Reading the interface between a minibinder and a MacB-like domain

The target is a bacterial MacB-like periplasmic core domain-containing protein, and the sequence here may be just one domain of it. The binder is a 70-residue miniprotein with two helices.

Target sequence: MTFLPEEDQEFLDSNGIPHELLTEDDGNAKRRGVLFTGFALTGNLRMQQNGSLAVPETCDVLVLIPDGYATTKLDSFYTSLHLKRPDGSDPQNATVTQTLFGKAWQFWSRHLDANDWRVGVDGLRTYLSYVRGELRGA

Starting binder: MSLEELEKRLKKVAKYYRFIRWQYEMIKEDKDQSEDAREAFERIKKRYEAAKKKYMEAYEAYMEEKRKSQ

The site on the target combines a helix and loop from Phe11 to Pro18, a stretch from Thr37 to Arg46, the loop holding Glu57, and a helix carrying Leu128, Arg132 and Arg136. All structures and binding effects come from computer models, and none is measured.

At the start, the binder's first helix lays Phe19 against target Ile17 and Pro18, and Trp22 against target Phe11, Asn15, Ile17 and Leu128. Its second helix brings charged side chains to target Arg46 and Glu57. Every mutation is in the binder. Each mutant is compared with the parent, the best design so far, and its mutations are kept only if it replaces that parent.

Ile27, in the binder's first helix, rests against target Thr42 and Arg132. What does I27A do?

Result: The predicted effect is negative. Ala27 only grazes Thr42, while binder Trp22 and Met26 lose target Leu128 and Ser129. Binder Glu29 and Asp30 gain salt bridges to Arg132, and Asp30 a hydrogen bond to Thr42, but in this background they apparently cannot repay the lost packing.

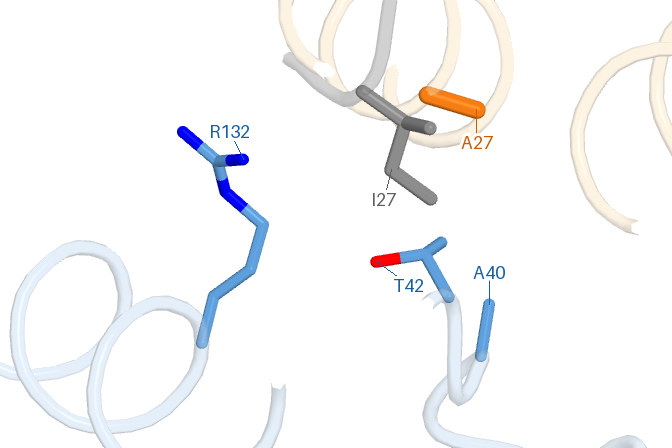
I27A near target Ala40, Thr42 and Arg132, with the old side chain gray, the new one orange and target residues blue. The close-ups each come from a single predicted structure, whose polar contacts are dashed; the text counts only contacts that most of the models share.

Binder Gln23 touches target Ala40 and hydrogen-bonds to its backbone. Asp30, in the binder's loop, forms a salt bridge with target Arg136. How does Q23M with D30N fare?

Result: The pair is predicted to destabilize the complex greatly, and no reliable binding arrangement emerges. Methionine cannot donate the hydrogen bond and asparagine has no charge, so either loss could be responsible.

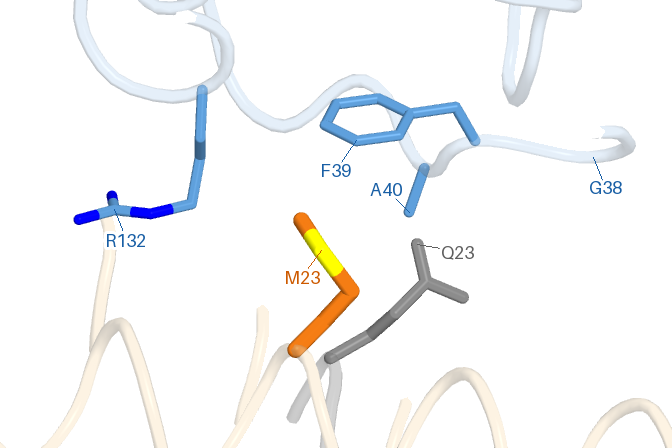
Q23M beside target Gly38, Phe39, Ala40 and Arg132.

Asp36, in the binder's second helix, lies against target Gly43 and Asn44 and pairs with target Arg46. What if D36S is combined with Q23M and I27V, at the positions facing target Ala40 and Thr42?

Result: The predicted effect is negative. Met23 stays on Ala40 without the hydrogen bond, Val27 keeps Thr42 but loses target Arg132, and Ser36 no longer reaches Arg46. Binder Asp30 gains a salt bridge to Arg132, which seems too little to offset three reduced contacts.

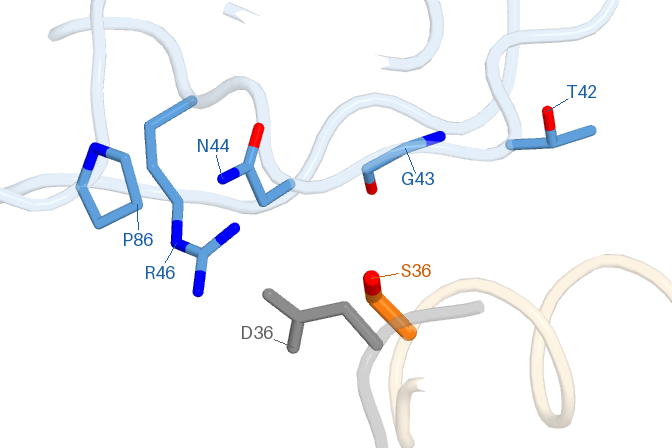
D36S among target Thr42, Gly43, Asn44, Arg46 and Pro86.

What happens when D36Y replaces the binder's partner for target Arg46, and R67K alters a second-helix residue with no lasting target contact?

Result: A large destabilization is predicted, and the binder cannot be placed with confidence. Exchanging a small acid for a bulky neutral ring is the likelier cause, though this mutant does not separate the two mutations.

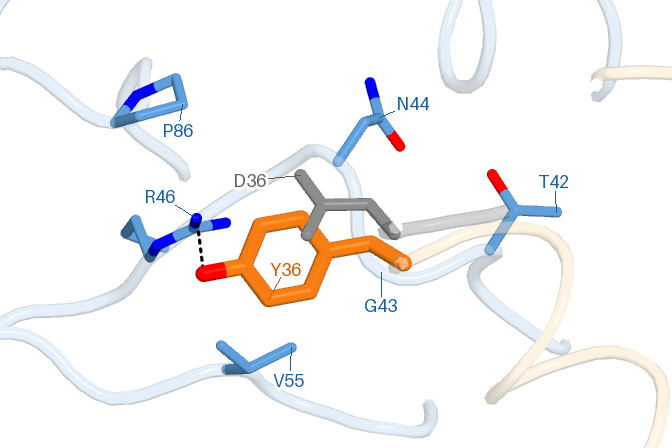
D36Y near target Gly43, Asn44, Arg46, Val55 and Pro86.

Binder Lys15 touches target Gly16, Ile27 touches target Thr42 and Arg132, and Ala37 just brushes Thr42. What is the effect of K15R, I27L and A37S together?

Result: The predicted effect is about neutral, so the parent stays. Arg15 and Leu27 keep the old contacts, as suits such conservative replacements, and Ser37 skims Thr42 and target Arg136. Binder Asp32 gains a salt bridge to Arg136, while binder Arg43 loses some contact with target Glu57.

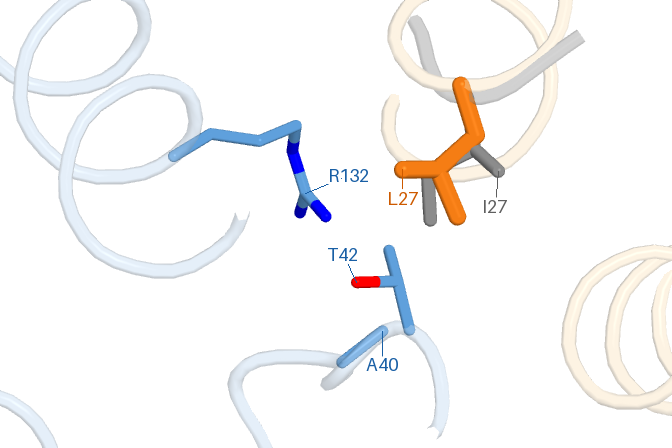
I27L beside target Ala40, Thr42 and Arg132.

K15L, D36Q and R47Q remove charges from binder residues that meet target Gly16, Arg46 and Glu57, respectively. How does the complex respond?

Result: Predicted stability is essentially unchanged, and the mutations are dropped. Leu15 makes only glancing contact, Gln36 touches target Asn44, and Gln47 leaves the interface. Two salt bridges go, but binder Asp30 gains one with target Arg132 and binder Arg43 hydrogen-bonds to the backbone of target Leu41, which may compensate.

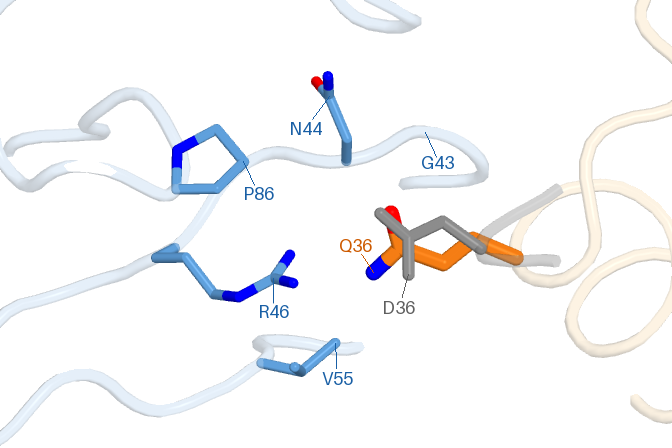
D36Q near target Gly43, Asn44, Arg46, Val55 and Pro86.

Leu10, in the binder's first helix, has no regular contact with the target. What does L10F do?

Result: The predicted effect is positive, and this mutant becomes the parent. Phe10 stays clear of the target too, so contacts do not explain the gain. The ring might improve packing within the binder.

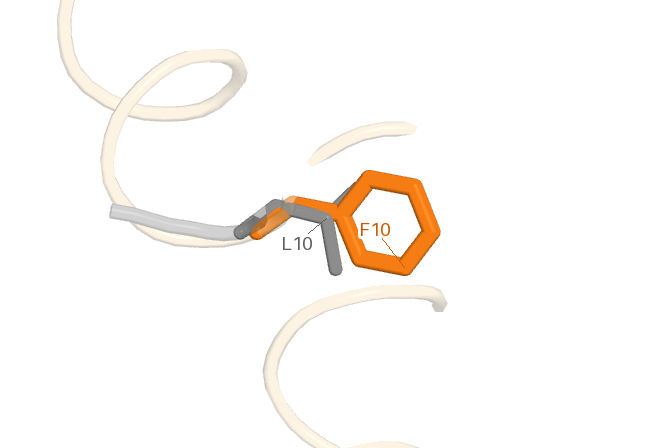
L10F, with no target residue close enough to draw.

In this parent, binder Asp36 touches target Gly43 and pairs with target Arg46. How does D36Y fare alone?

Result: It is predicted to destabilize the complex. Tyr36 lies against Gly43 and target Asn44 without the salt bridge, and binder Arg18 loses its hydrogen bond to target Ser14. Since the glutamine mutant managed without that bridge, the ring's bulk may matter as well as the missing charge.

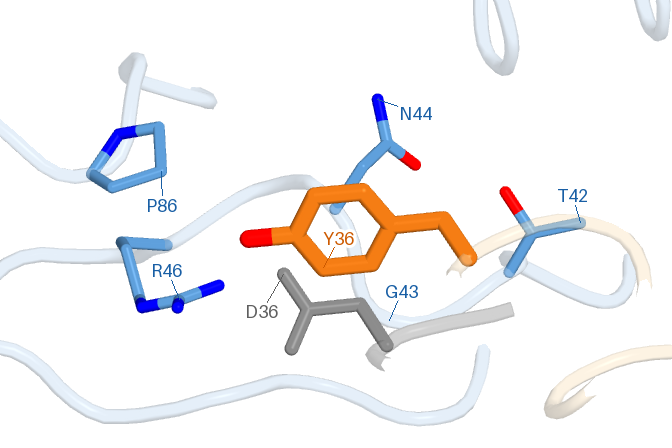
D36Y among target Thr42, Gly43, Asn44, Arg46 and Pro86.

Binder Glu39, about a helical turn beyond Asp36, makes no sustained target contact. What if E39K accompanies D36Y, which removes the acid facing target Arg46?

Result: The predicted effect is strongly negative, with no dependable model of the complex. This is a larger loss than D36Y alone gives, perhaps because added positive charge is unwelcome near Arg46.

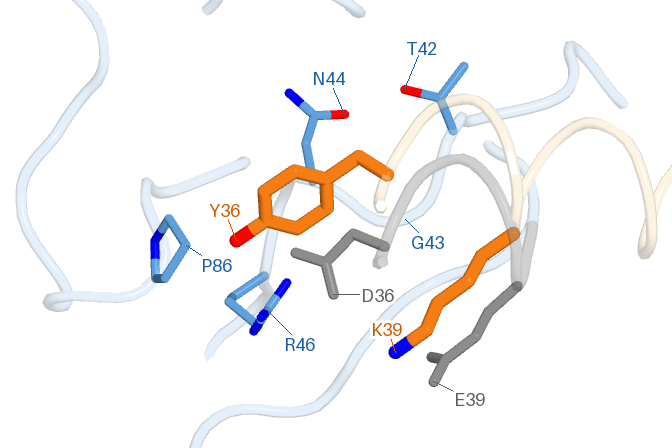
D36Y and E39K, with target Thr42, Gly43, Asn44, Arg46 and Pro86.

In the binder's second helix, Arg38 is out of contact with the target, while Arg43 leans on target Glu57 and forms a salt bridge with it. What do R38Q and R43K do together?

Result: They are predicted to stabilize the complex, and both join Phe10 in the new parent. Lys43 keeps the salt bridge with less surrounding contact, and Gln38 touches nothing on the target. The contacts offer no clear reason for the gain.

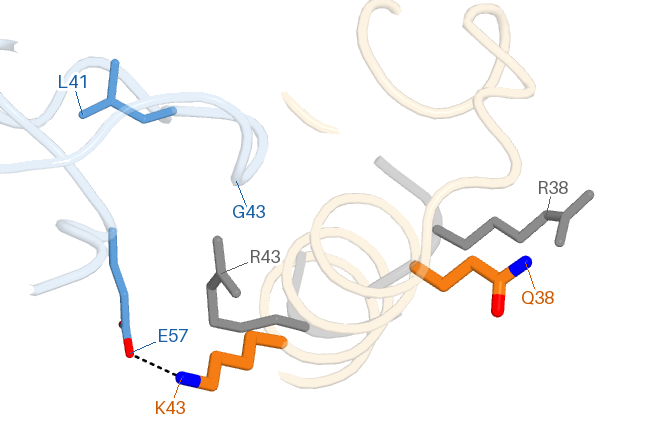
R43K and R38Q, with target Leu41, Gly43 and Glu57.

Binder Lys43 now pairs with target Glu57. What follows from K43R, with Gln38 left in place?

Result: The predicted effect is negative, although Arg43 makes the salt bridge and regains the extra contact with Glu57. Lysine is thus favored in this background and probably contributed to the previous gain. More contact need not mean better predicted binding.

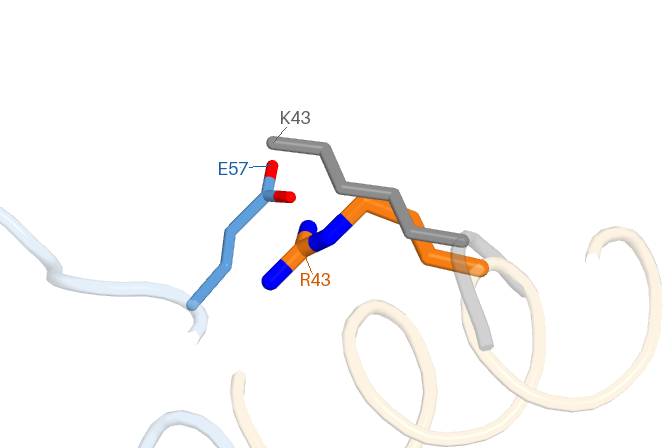
K43R beside target Glu57.

The one firm contact of binder Asp36 in this parent is its salt bridge to target Arg46. What does D36Y do here?

Result: The complex is predicted to be much less stable. Tyr36 spreads over target Gly43, Asn44 and Pro86 but has no link to Arg46. This loop surface seems to offer an aromatic ring little in return for the ion pair.

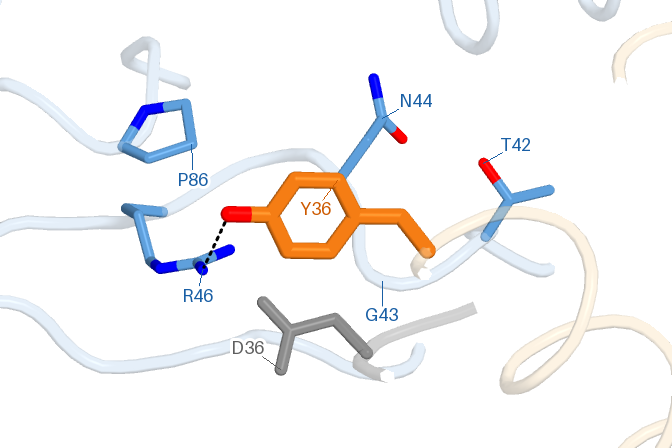
D36Y near target Thr42, Gly43, Asn44, Arg46 and Pro86.

Met26, in the binder's first helix, touches target Ser129 and Arg132, and its backbone hydrogen-bonds to that arginine. How does M26L fare?

Result: The mutation is predicted to destabilize the complex sharply. Leu26 still meets Arg132, but the Ser129 contact and the hydrogen bond are gone. Flexible, unbranched methionine probably fits along this target helix in a way that branched leucine cannot.

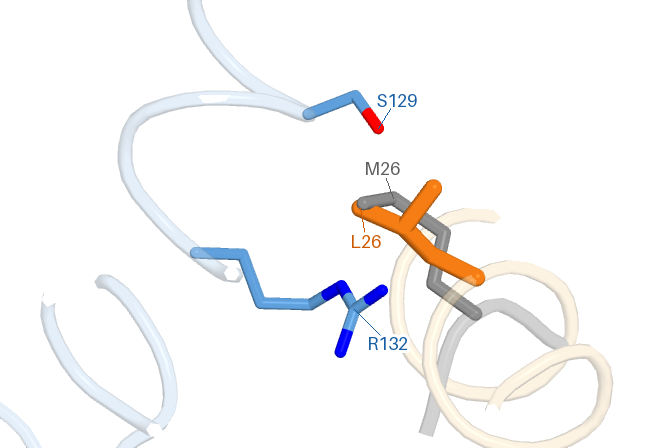
M26L next to target Ser129 and Arg132.

Binder Ser2 sits at the start of the chain, off the interface, and Asp36 pairs with target Arg46. What is the effect of S2N with D36Y?

Result: A strongly negative effect is predicted. Asn2 remains off the interface. Tyr36 touches target Gly43, Asn44 and Arg46 and even hydrogen-bonds to the arginine, yet the loss is of the same order as with D36Y alone. That bond appears not to make up for the exchange.

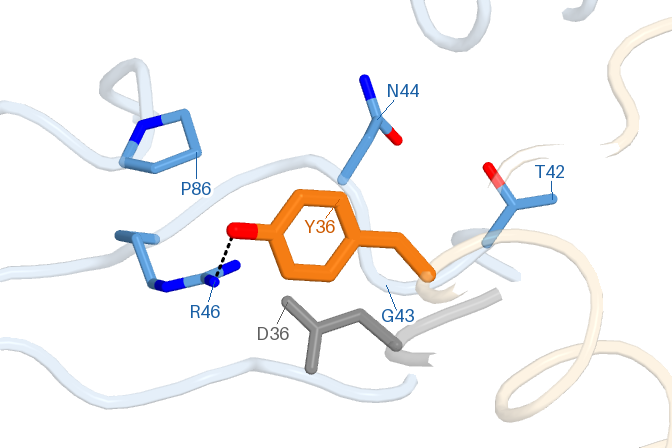
D36Y with target Thr42, Gly43, Asn44, Arg46 and Pro86.

Binder Arg18 touches target Asn15 and hydrogen-bonds to the backbone of target Ser14. Binder Ile44 lightly brushes target Ala40 and Leu41, and Asp36 holds target Arg46. What do R18A, D36Y and I44L do together?

Result: The predicted effect is strongly negative, and the binder's position is left uncertain. D36Y alone causes a large loss in this parent, so little can be learned about the other two mutations.

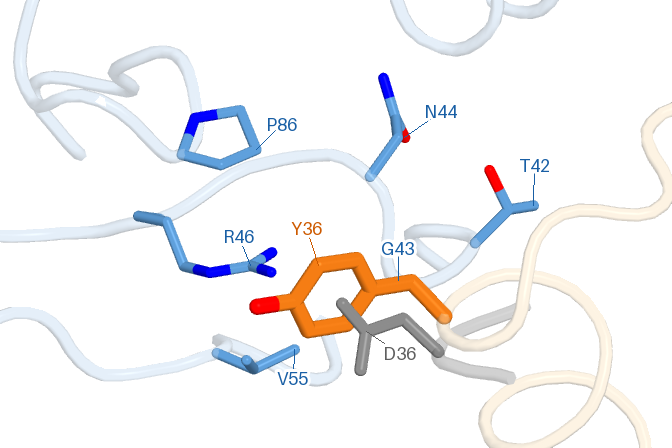
D36Y laid onto the earlier design's pose, near target Gly43, Asn44, Arg46, Val55 and Pro86.

Binder Ile27 still sits against target Thr42 and Arg132. What does I27M do?

Result: It is predicted to destabilize the complex severely, leaving no trustworthy structure to inspect. The mutant carrying leucine here held level, so methionine's greater reach may be what crowds this spot.

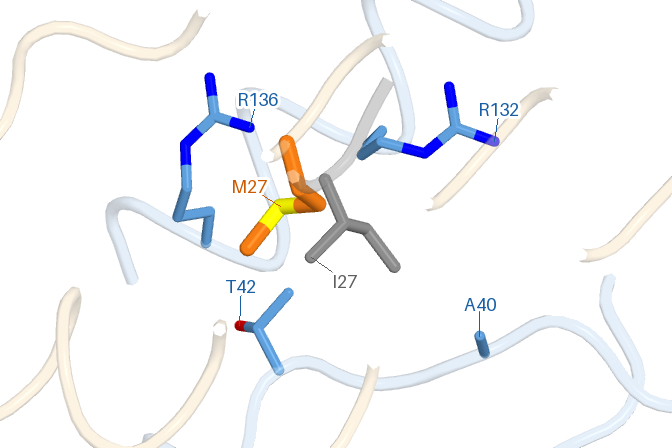
I27M near target Ala40, Thr42, Arg132 and Arg136.

I27A shortens the binder side chain on target Thr42 and Arg132, K43R changes the partner of target Glu57, and I44L reshapes the residue skimming target Ala40 and Leu41. How does this combination fare?

Result: The predicted effect is positive, and all three mutations enter the new parent. Ala27 and Leu44 touch the target only lightly. Arg43 lies against Glu57, but neither it nor binder Arg47 now forms a salt bridge there. Meanwhile binder Phe19 gains target Gly38, Asp32 pairs with target Arg136, and Asp36 regains target Asn44.

I27A and K43R were each unfavorable alone, and I44L has no solo test, so no one mutation can take the credit. Together they may let the helices settle differently on the target.

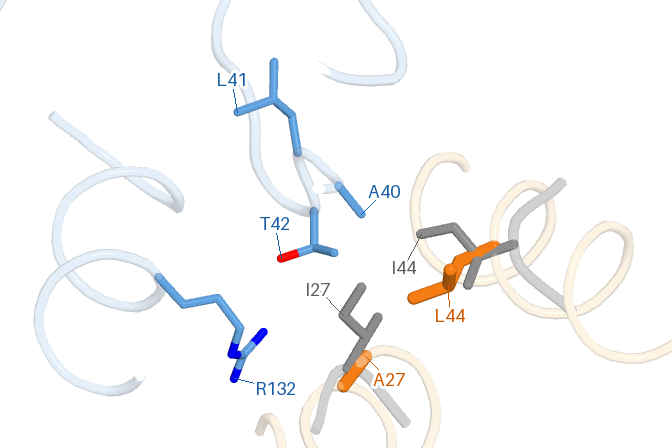
I27A and I44L, with target Ala40, Leu41, Thr42 and Arg132.

Binder Arg18 still contacts target Ser14 and Asn15, while Met56, in the second helix, has no persistent target contact. What happens with R18A and M56L?

Result: A large destabilization is predicted, and the parent stays. Ala18 loses the hydrogen bond to Ser14 and only brushes Asn15 and target Gly16, while Leu56 makes no contact. Losing the arginine, which suits exposed backbone carbonyls at a helix end, is the likelier cause, though an effect of M56L within the binder cannot be excluded.

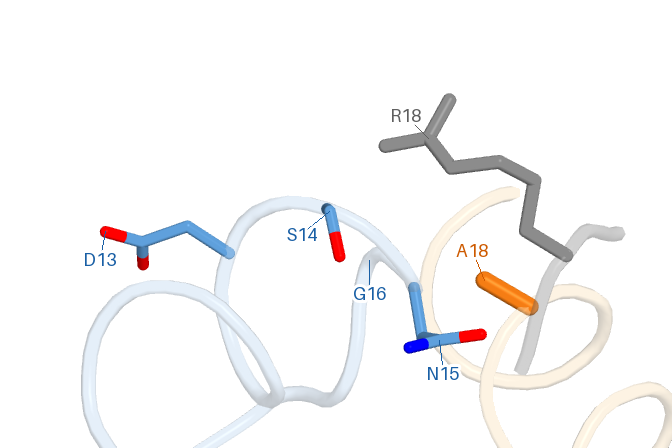
R18A near target Asp13, Ser14, Asn15 and Gly16.

The best design overall carries L10F, I27A, R38Q and I44L, with position 43 back at arginine. It is predicted to bind far better than the starting binder, and its interface is modelled with confidence.

Final binder: MSLEELEKRFKKVAKYYRFIRWQYEMAKEDKDQSEDAQEAFERLKKRYEAAKKKYMEAYEAYMEEKRKSQ

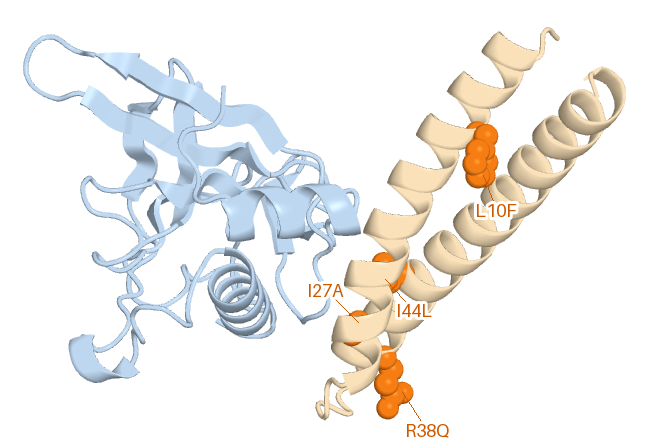
The whole final complex, with the target pale blue, the binder pale orange and side chains that differ from the start as orange spheres.

For this target, the predictions favor a first helix with aromatic Phe19 and Trp22 over the hydrophobic patch around target Ile17, although neither was mutated. They favor methionine at binder position 26 against target Arg132. Arg18 and Gln23, which hydrogen-bond to the target backbone at Ser14 and Ala40, also look worth keeping, though they were changed only in combinations.

The target's arginines are best met by small acids: binder Asp30 for Arg132 and Arg136, Asp32 for Arg136, and Asp36 for Arg46, where glutamine was tolerated in one mutant. Binder position 43 faces target Glu57 with a basic side chain. The choice of lysine or arginine there, like that of isoleucine or alanine at 27, depends on the other mutations present. The predictions argue against tyrosine at binder position 36, leucine at 26, methionine at 27 and probably alanine at 18.